The target was the TnsA endonuclease N-terminal domain-containing protein.

Target sequence: MKKYPRVGRYIIQNKEKYVANLQECEYRSSWELKYMKYLDTHPNVIEWGSENVIIPYYNPAEKKTRRYFVDFYVKVKSTTGEYKKYIVEVKPAVQCKPPRKPKKQTPGYVKKLKSFIMNQAKWKAARKWAEKRGMEFIILTEKELGIPSKKYKKLL

Starting nanobody, numbered sequentially along the chain: DVQLVESGGGLVQPGGSLRLSCAASGFTSSIKYTGWFRQAPGKEREFIGAIFRSGGSTYYAVSEKGRFTISRDNSKNTLYLQMNSLRPEDTAVYYCAAGVFLLNFREPLLYNYWGQGTLVTVSS

All structures and binding outcomes described here were predicted computationally, and none was measured in an experiment.

## Round 1: E107D

The substitution E107D, in the binder's CDR3, raised predicted affinity and gave the first new baseline. The starting design could not be placed on the target with confidence, whereas D107 formed a salt bridge with target K84. Aspartate carries the same charge as glutamate on a side chain one methylene shorter, so the gain probably came from where the charge was held.

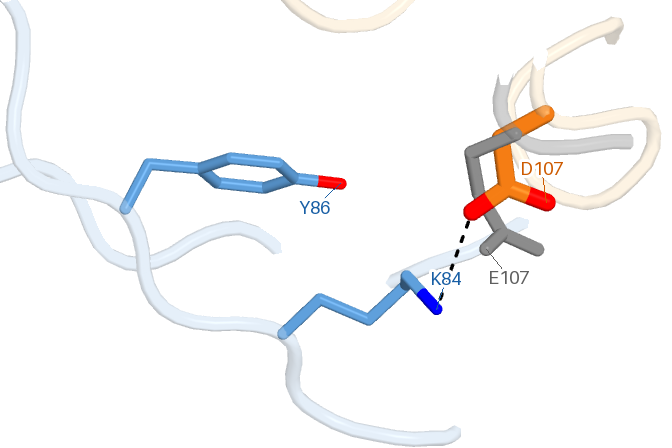
E107D, with the old side chain in gray, the new one in orange, and target K84 and Y86 in blue. The close-ups each come from a single predicted structure, whose polar contacts are dashed; the discussion ignores those that don't recur across predictions.

## Round 2: V100T

Predicted affinity was much higher with V100T, also in CDR3, and the substitution was carried forward. The backbone of V100 had hydrogen-bonded to target Y38 and H42. T100 kept the backbone bond to Y38 and engaged H42 through its side chain, although binder K32 lost contact with Y38. Threonine is close to valine in shape, which points to the new hydroxyl as the likely source of the gain.

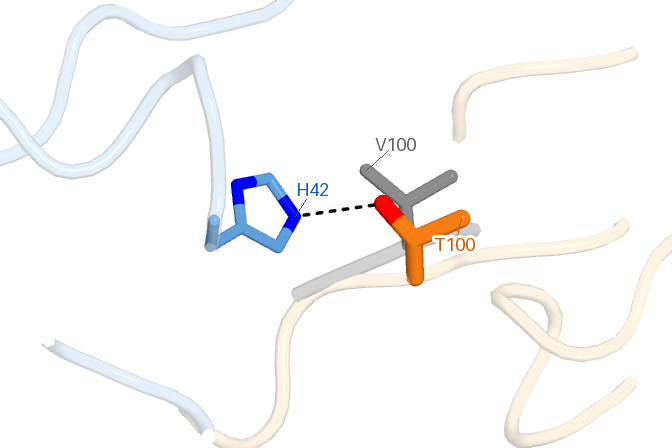
V100T beside target H42.

## Round 3: L110F

L110F in CDR3 lowered predicted affinity sharply and was discarded. Leucine had rested against target S78, while phenylalanine lay against V76, K84 and Y86. Elsewhere, binder T100 lost its hydrogen bond to target H42, binder F101 exchanged target N44 for Y38 and V45, and binder L103 left target V74. The larger ring seems to have been accommodated at the expense of the rest of the loop.

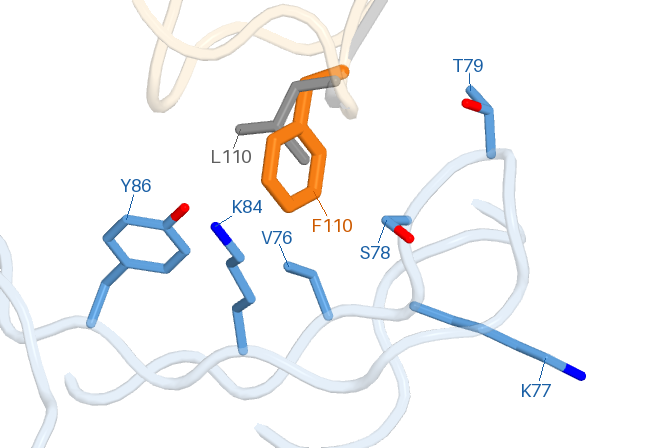
L110F among target V76, S78, K84 and Y86.

## Round 4: S57E

The CDR2 substitution S57E gave lower predicted affinity than the baseline and was not kept. Serine had only grazed target K143, whereas glutamate lay against that lysine and formed a salt bridge with it. These apparently favorable contacts did not explain the result, although exposed salt bridges often fail to repay the cost of removing water from their charges.

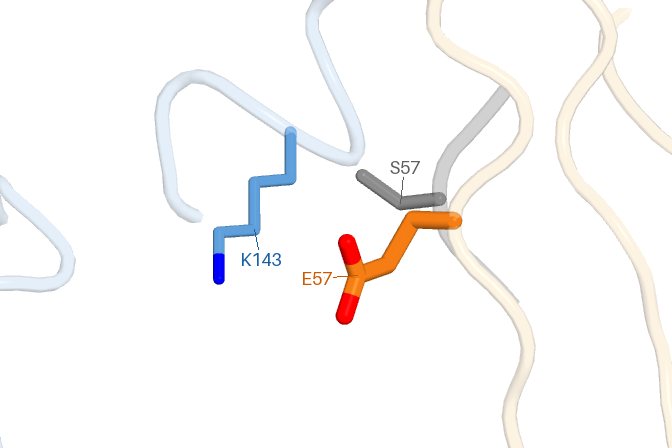
S57E next to target K143.

## Round 5: D107Q

With D107Q in CDR3, predicted affinity fell far below the baseline, so aspartate stayed. The salt bridge to target K84 disappeared, and glutamine made only glancing contact with target Y86 and E136. Binder L103 and L110 also lost their contacts with target V74 and S78, respectively. Glutamine is both neutral and longer than aspartate, and either difference could have contributed.

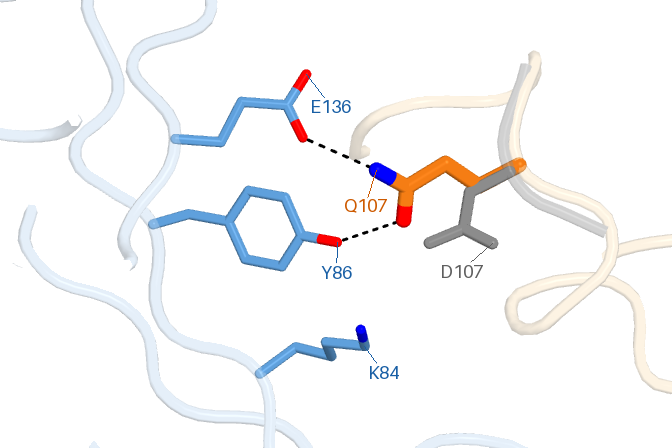
D107Q with target K84, Y86 and E136.

## Round 6: F101I

F101I in CDR3 left predicted affinity essentially unchanged, and the baseline retained phenylalanine. The ring had spanned target H42, N44 and V76, of which isoleucine kept only N44. Binder S57 gained contact with target K143, while binder Y59 and L103 lost packing against target E144 and I138. The broader reach of the aromatic side chain therefore appeared dispensable.

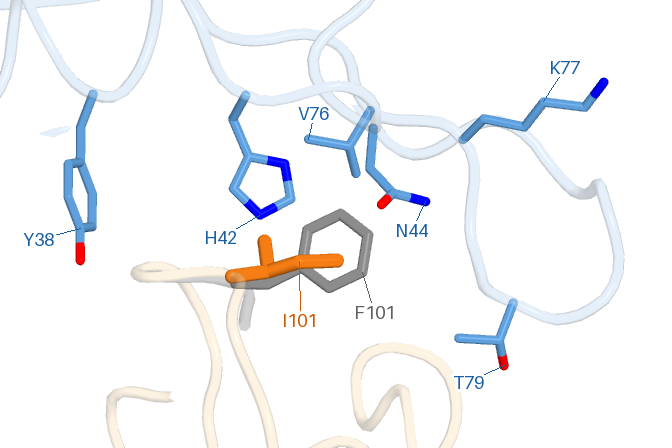
F101I with target Y38, H42, N44 and V76.

## Round 7: D107S

Predicted affinity was much lower for the CDR3 substitution D107S, which was rejected. In place of the salt bridge to target K84, serine offered only a marginal contact with target Y86. Since a short neutral residue fared poorly, as the longer glutamine had, polarity alone seemed insufficient at this position.

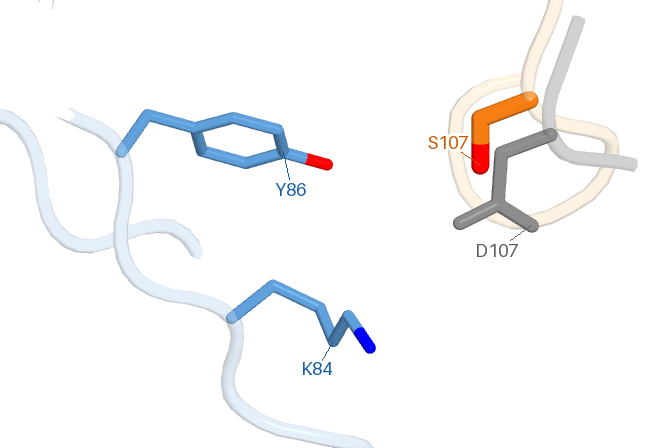
D107S near target K84 and Y86.

## Round 8: Y111N

Y111N, further along CDR3, caused a large drop in predicted affinity and was set aside. Tyrosine had merely brushed target T79, yet with asparagine the binder could no longer be positioned reliably. So slight a contact did not account for the loss. One possibility is that the ring supported the conformation of CDR3 from within the nanobody.

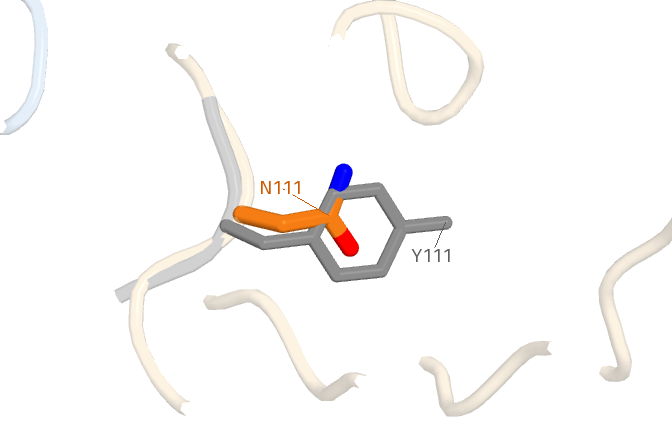
Y111N, with no target residue close enough to be drawn.

## Round 9: D107E

The reversion D107E in CDR3 made predicted affinity much lower, and the baseline stood. Glutamate lay against target K84 without forming the salt bridge that aspartate had made, and binder N104 lost its packing against target E136. Together with the glutamine and serine variants, this suggested that the position needed both a negative charge and the short reach of aspartate.

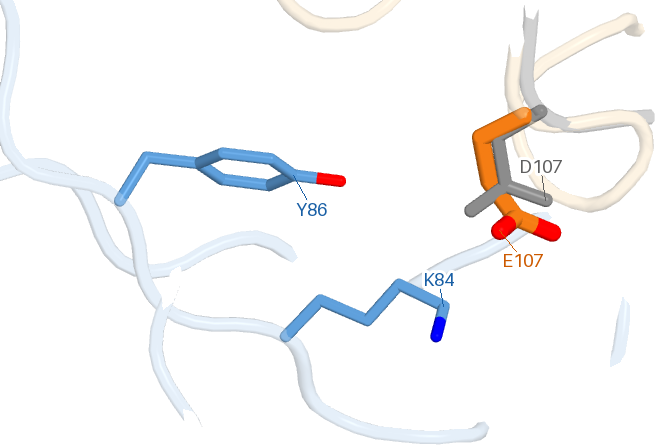
D107E alongside target K84 and Y86.

## Round 10: Y59R

In CDR2, Y59R lowered predicted affinity and was not adopted. Tyrosine had rested against target E144 and hydrogen-bonded to it. Arginine formed a salt bridge with E144, but also pressed against the positively charged target K143. Repulsion between these like charges may have outweighed both the new bridge and the contacts gained by binder K32 with target Y38 and by binder S57 with target K143.

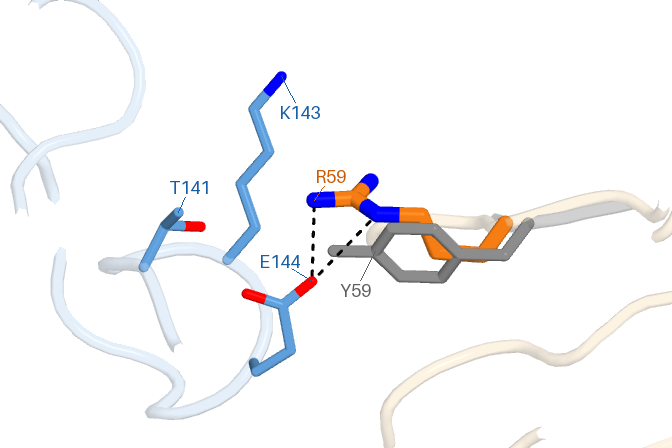
Y59R with target T141, K143 and E144.

## Round 11: L102P

The CDR3 variant L102P had lower predicted affinity, leaving the baseline as it was. Leucine had nestled against target Y35 and Y38, with backbone hydrogen bonds to both. Proline lost those bonds and contacted target Y38 and E144. Its neighbors also rearranged: binder F101 traded target N44 for Y38 and L39, and binder L103 left target V74 and I138. Proline constrains the backbone and lacks an amide hydrogen, which may have made it a poor fit against this target helix.

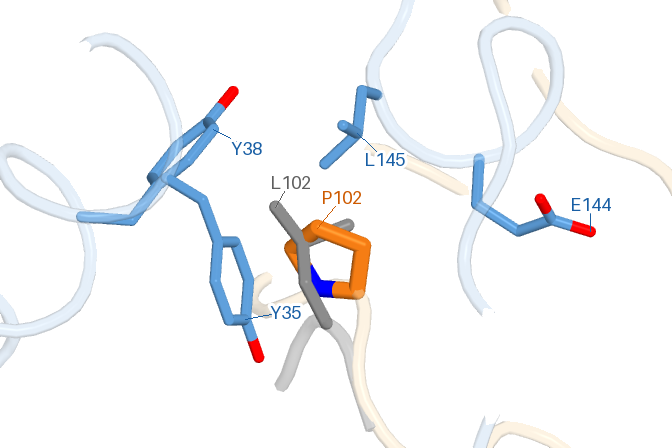
L102P among target Y35, Y38, E144 and L145.

## Round 12: L109S

Predicted affinity was higher with L109S in CDR3, and this variant became the baseline. The backbone at this position kept its hydrogen bonding to target T79, while the side chain exchanged contact with target T80 for a hydrogen bond to K84. Binder Y111 gained a backbone hydrogen bond to T79, although binder Y59 and L103 lost packing against target E144 and I138. A smaller residue may have let CDR3 settle more comfortably along this polar target loop.

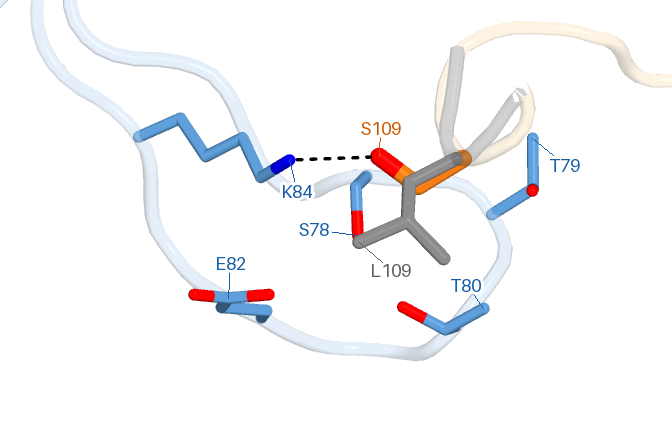
L109S with target S78, T79, T80 and K84.

## Round 13: S109P

S109P, at the same CDR3 position, made no appreciable difference to predicted affinity, so serine was retained. Proline preserved the backbone bonding to target T79 and lay against target T80 and K84, but the hydrogen bond to K84 was gone, as was the contact of binder L110 with target S78. The serine hydroxyl was thus apparently not essential, and compactness better fitted the advantage of both residues over leucine.

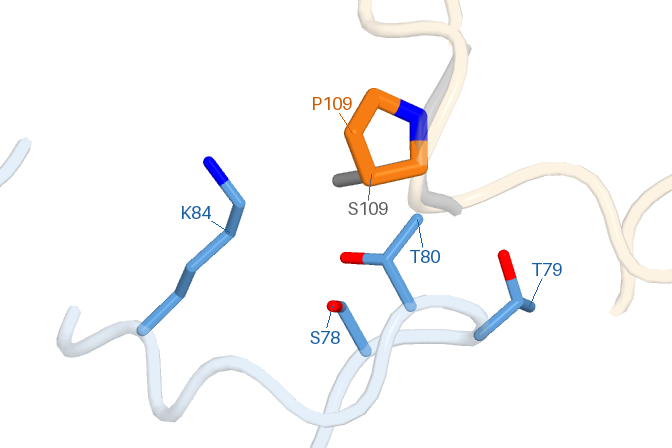
S109P beside target S78, T79, T80 and K84.

## Round 14: L102I

The CDR3 substitution L102I reduced predicted affinity and was dropped. Isoleucine kept the backbone hydrogen bonds to target Y35 and Y38, but its side chain left Y35 and lay against Y38, L140, E144 and L145. Binder F101, L103 and N104 lost packing against target N44, V76 and E136, respectively. Because the two residues are isomers, the result suggested that side-chain shape mattered even with the backbone bonds intact.

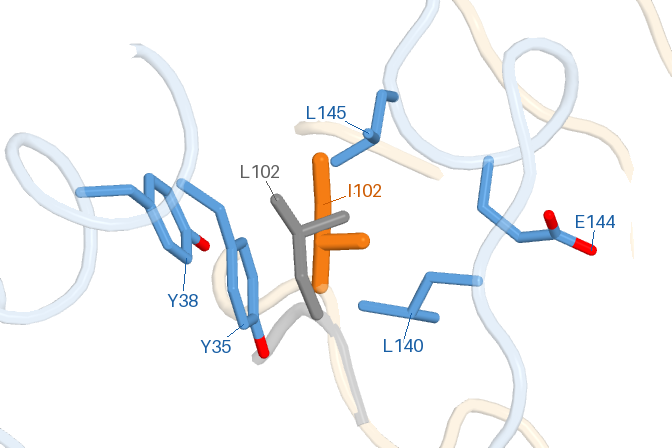
L102I surrounded by target Y35, Y38, L140, E144 and L145.

## Round 15: L102P

On the baseline now carrying S109, L102P again gave lower predicted affinity, and leucine remained. This time proline kept the backbone hydrogen bond to target Y35 but not to Y38, and its ring contacted Y38 and E144. Binder T100 lost its own backbone bond to Y38, and binder F101 moved from target N44 and V76 to Y35 and Y38. Every replacement of L102 gave up that side chain's packing against Y35 and altered the contacts of F101, a plausible common cause of the losses.

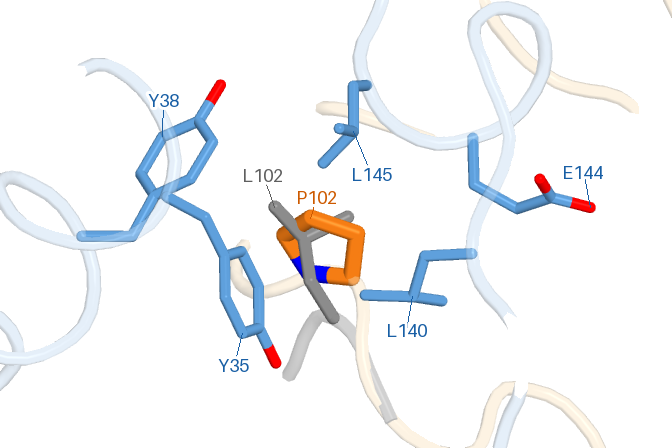
L102P with target Y35, Y38, L140, E144 and L145.

## Round 16: L110H

Predicted affinity fell steeply with L110H in CDR3, which was not carried forward. Histidine gave up leucine's contact with target S78 to lie against target Y86 and hydrogen-bond to it. As with phenylalanine, binder T100 lost its bond to target H42, and binder F101 exchanged target N44 for Y38 and V45. Binder L102 also lost packing against target Y35. A ring here, whether polar or nonpolar, appeared to disturb contacts further along the loop.

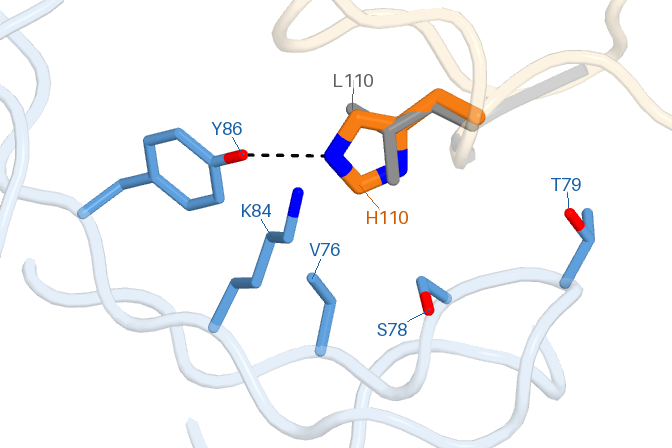
L110H among target V76, S78, K84 and Y86.

## Round 17: T100I

T100I in CDR3 yielded lower predicted affinity, and threonine was kept. Isoleucine made backbone hydrogen bonds to target Y38 and H42, as valine had, and rested against H42, but could not form threonine's side-chain bond. Binder Y111 lost its backbone bond to target T79, while binder Y59 regained packing against target E144. Valine, isoleucine and threonine are all beta-branched, so the hydroxyl again seemed to be the distinguishing feature.

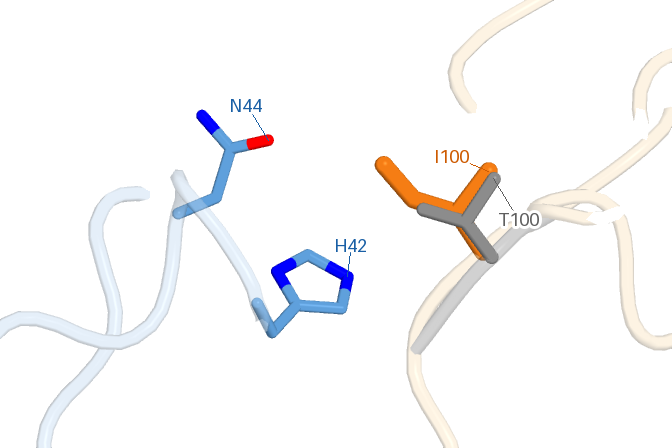
T100I next to target H42 and N44.

## The final design and its interface

The best design combined E107D, V100T and L109S. It had much higher predicted affinity than the starting nanobody, and its interface was modelled with confidence.

Final sequence: DVQLVESGGGLVQPGGSLRLSCAASGFTSSIKYTGWFRQAPGKEREFIGAIFRSGGSTYYAVSEKGRFTISRDNSKNTLYLQMNSLRPEDTAVYYCAAGTFLLNFRDPSLYNYWGQGTLVTVSS

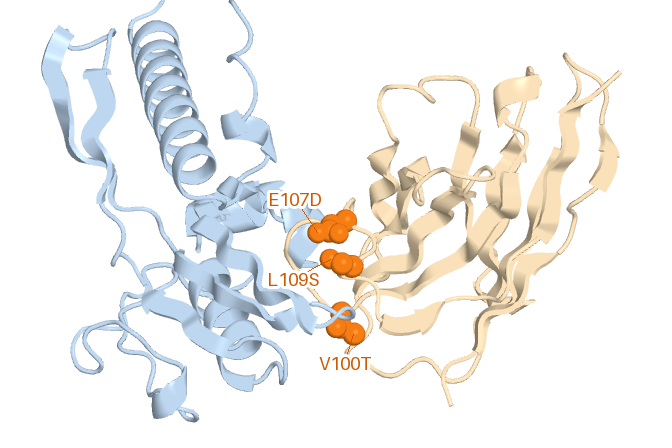
The final complex, with the target in pale blue, the binder in pale orange, and the side chains that differ from the start as orange spheres.

CDR3 carried most of the modelled interface. The predictions favored aspartate at binder position 107 to pair with target K84, threonine at 100 to hydrogen-bond to target H42, and leucine at 102 to fit target Y35 and Y38. Along the target segment from S78 to T80, they favored a compact serine or proline at binder position 109, leucine at 110, and tyrosine over asparagine at 111. Position 101 accepted either phenylalanine or isoleucine. Binder L103 covered target V74, V76 and Y86, and binder K32, F52 and N104 met target Y38, E144 and E136, respectively, but these positions were not varied.

The predictions disfavored longer or neutral side chains at binder position 107, purely aliphatic ones at 100, rings at 110, and proline or isoleucine at 102. In CDR2, they preferred S57 and Y59 to the charged replacements tried opposite target K143 and E144, despite the salt bridges those formed. Overall, they favored side chains that fitted their own site while preserving the main contacts of CDR3.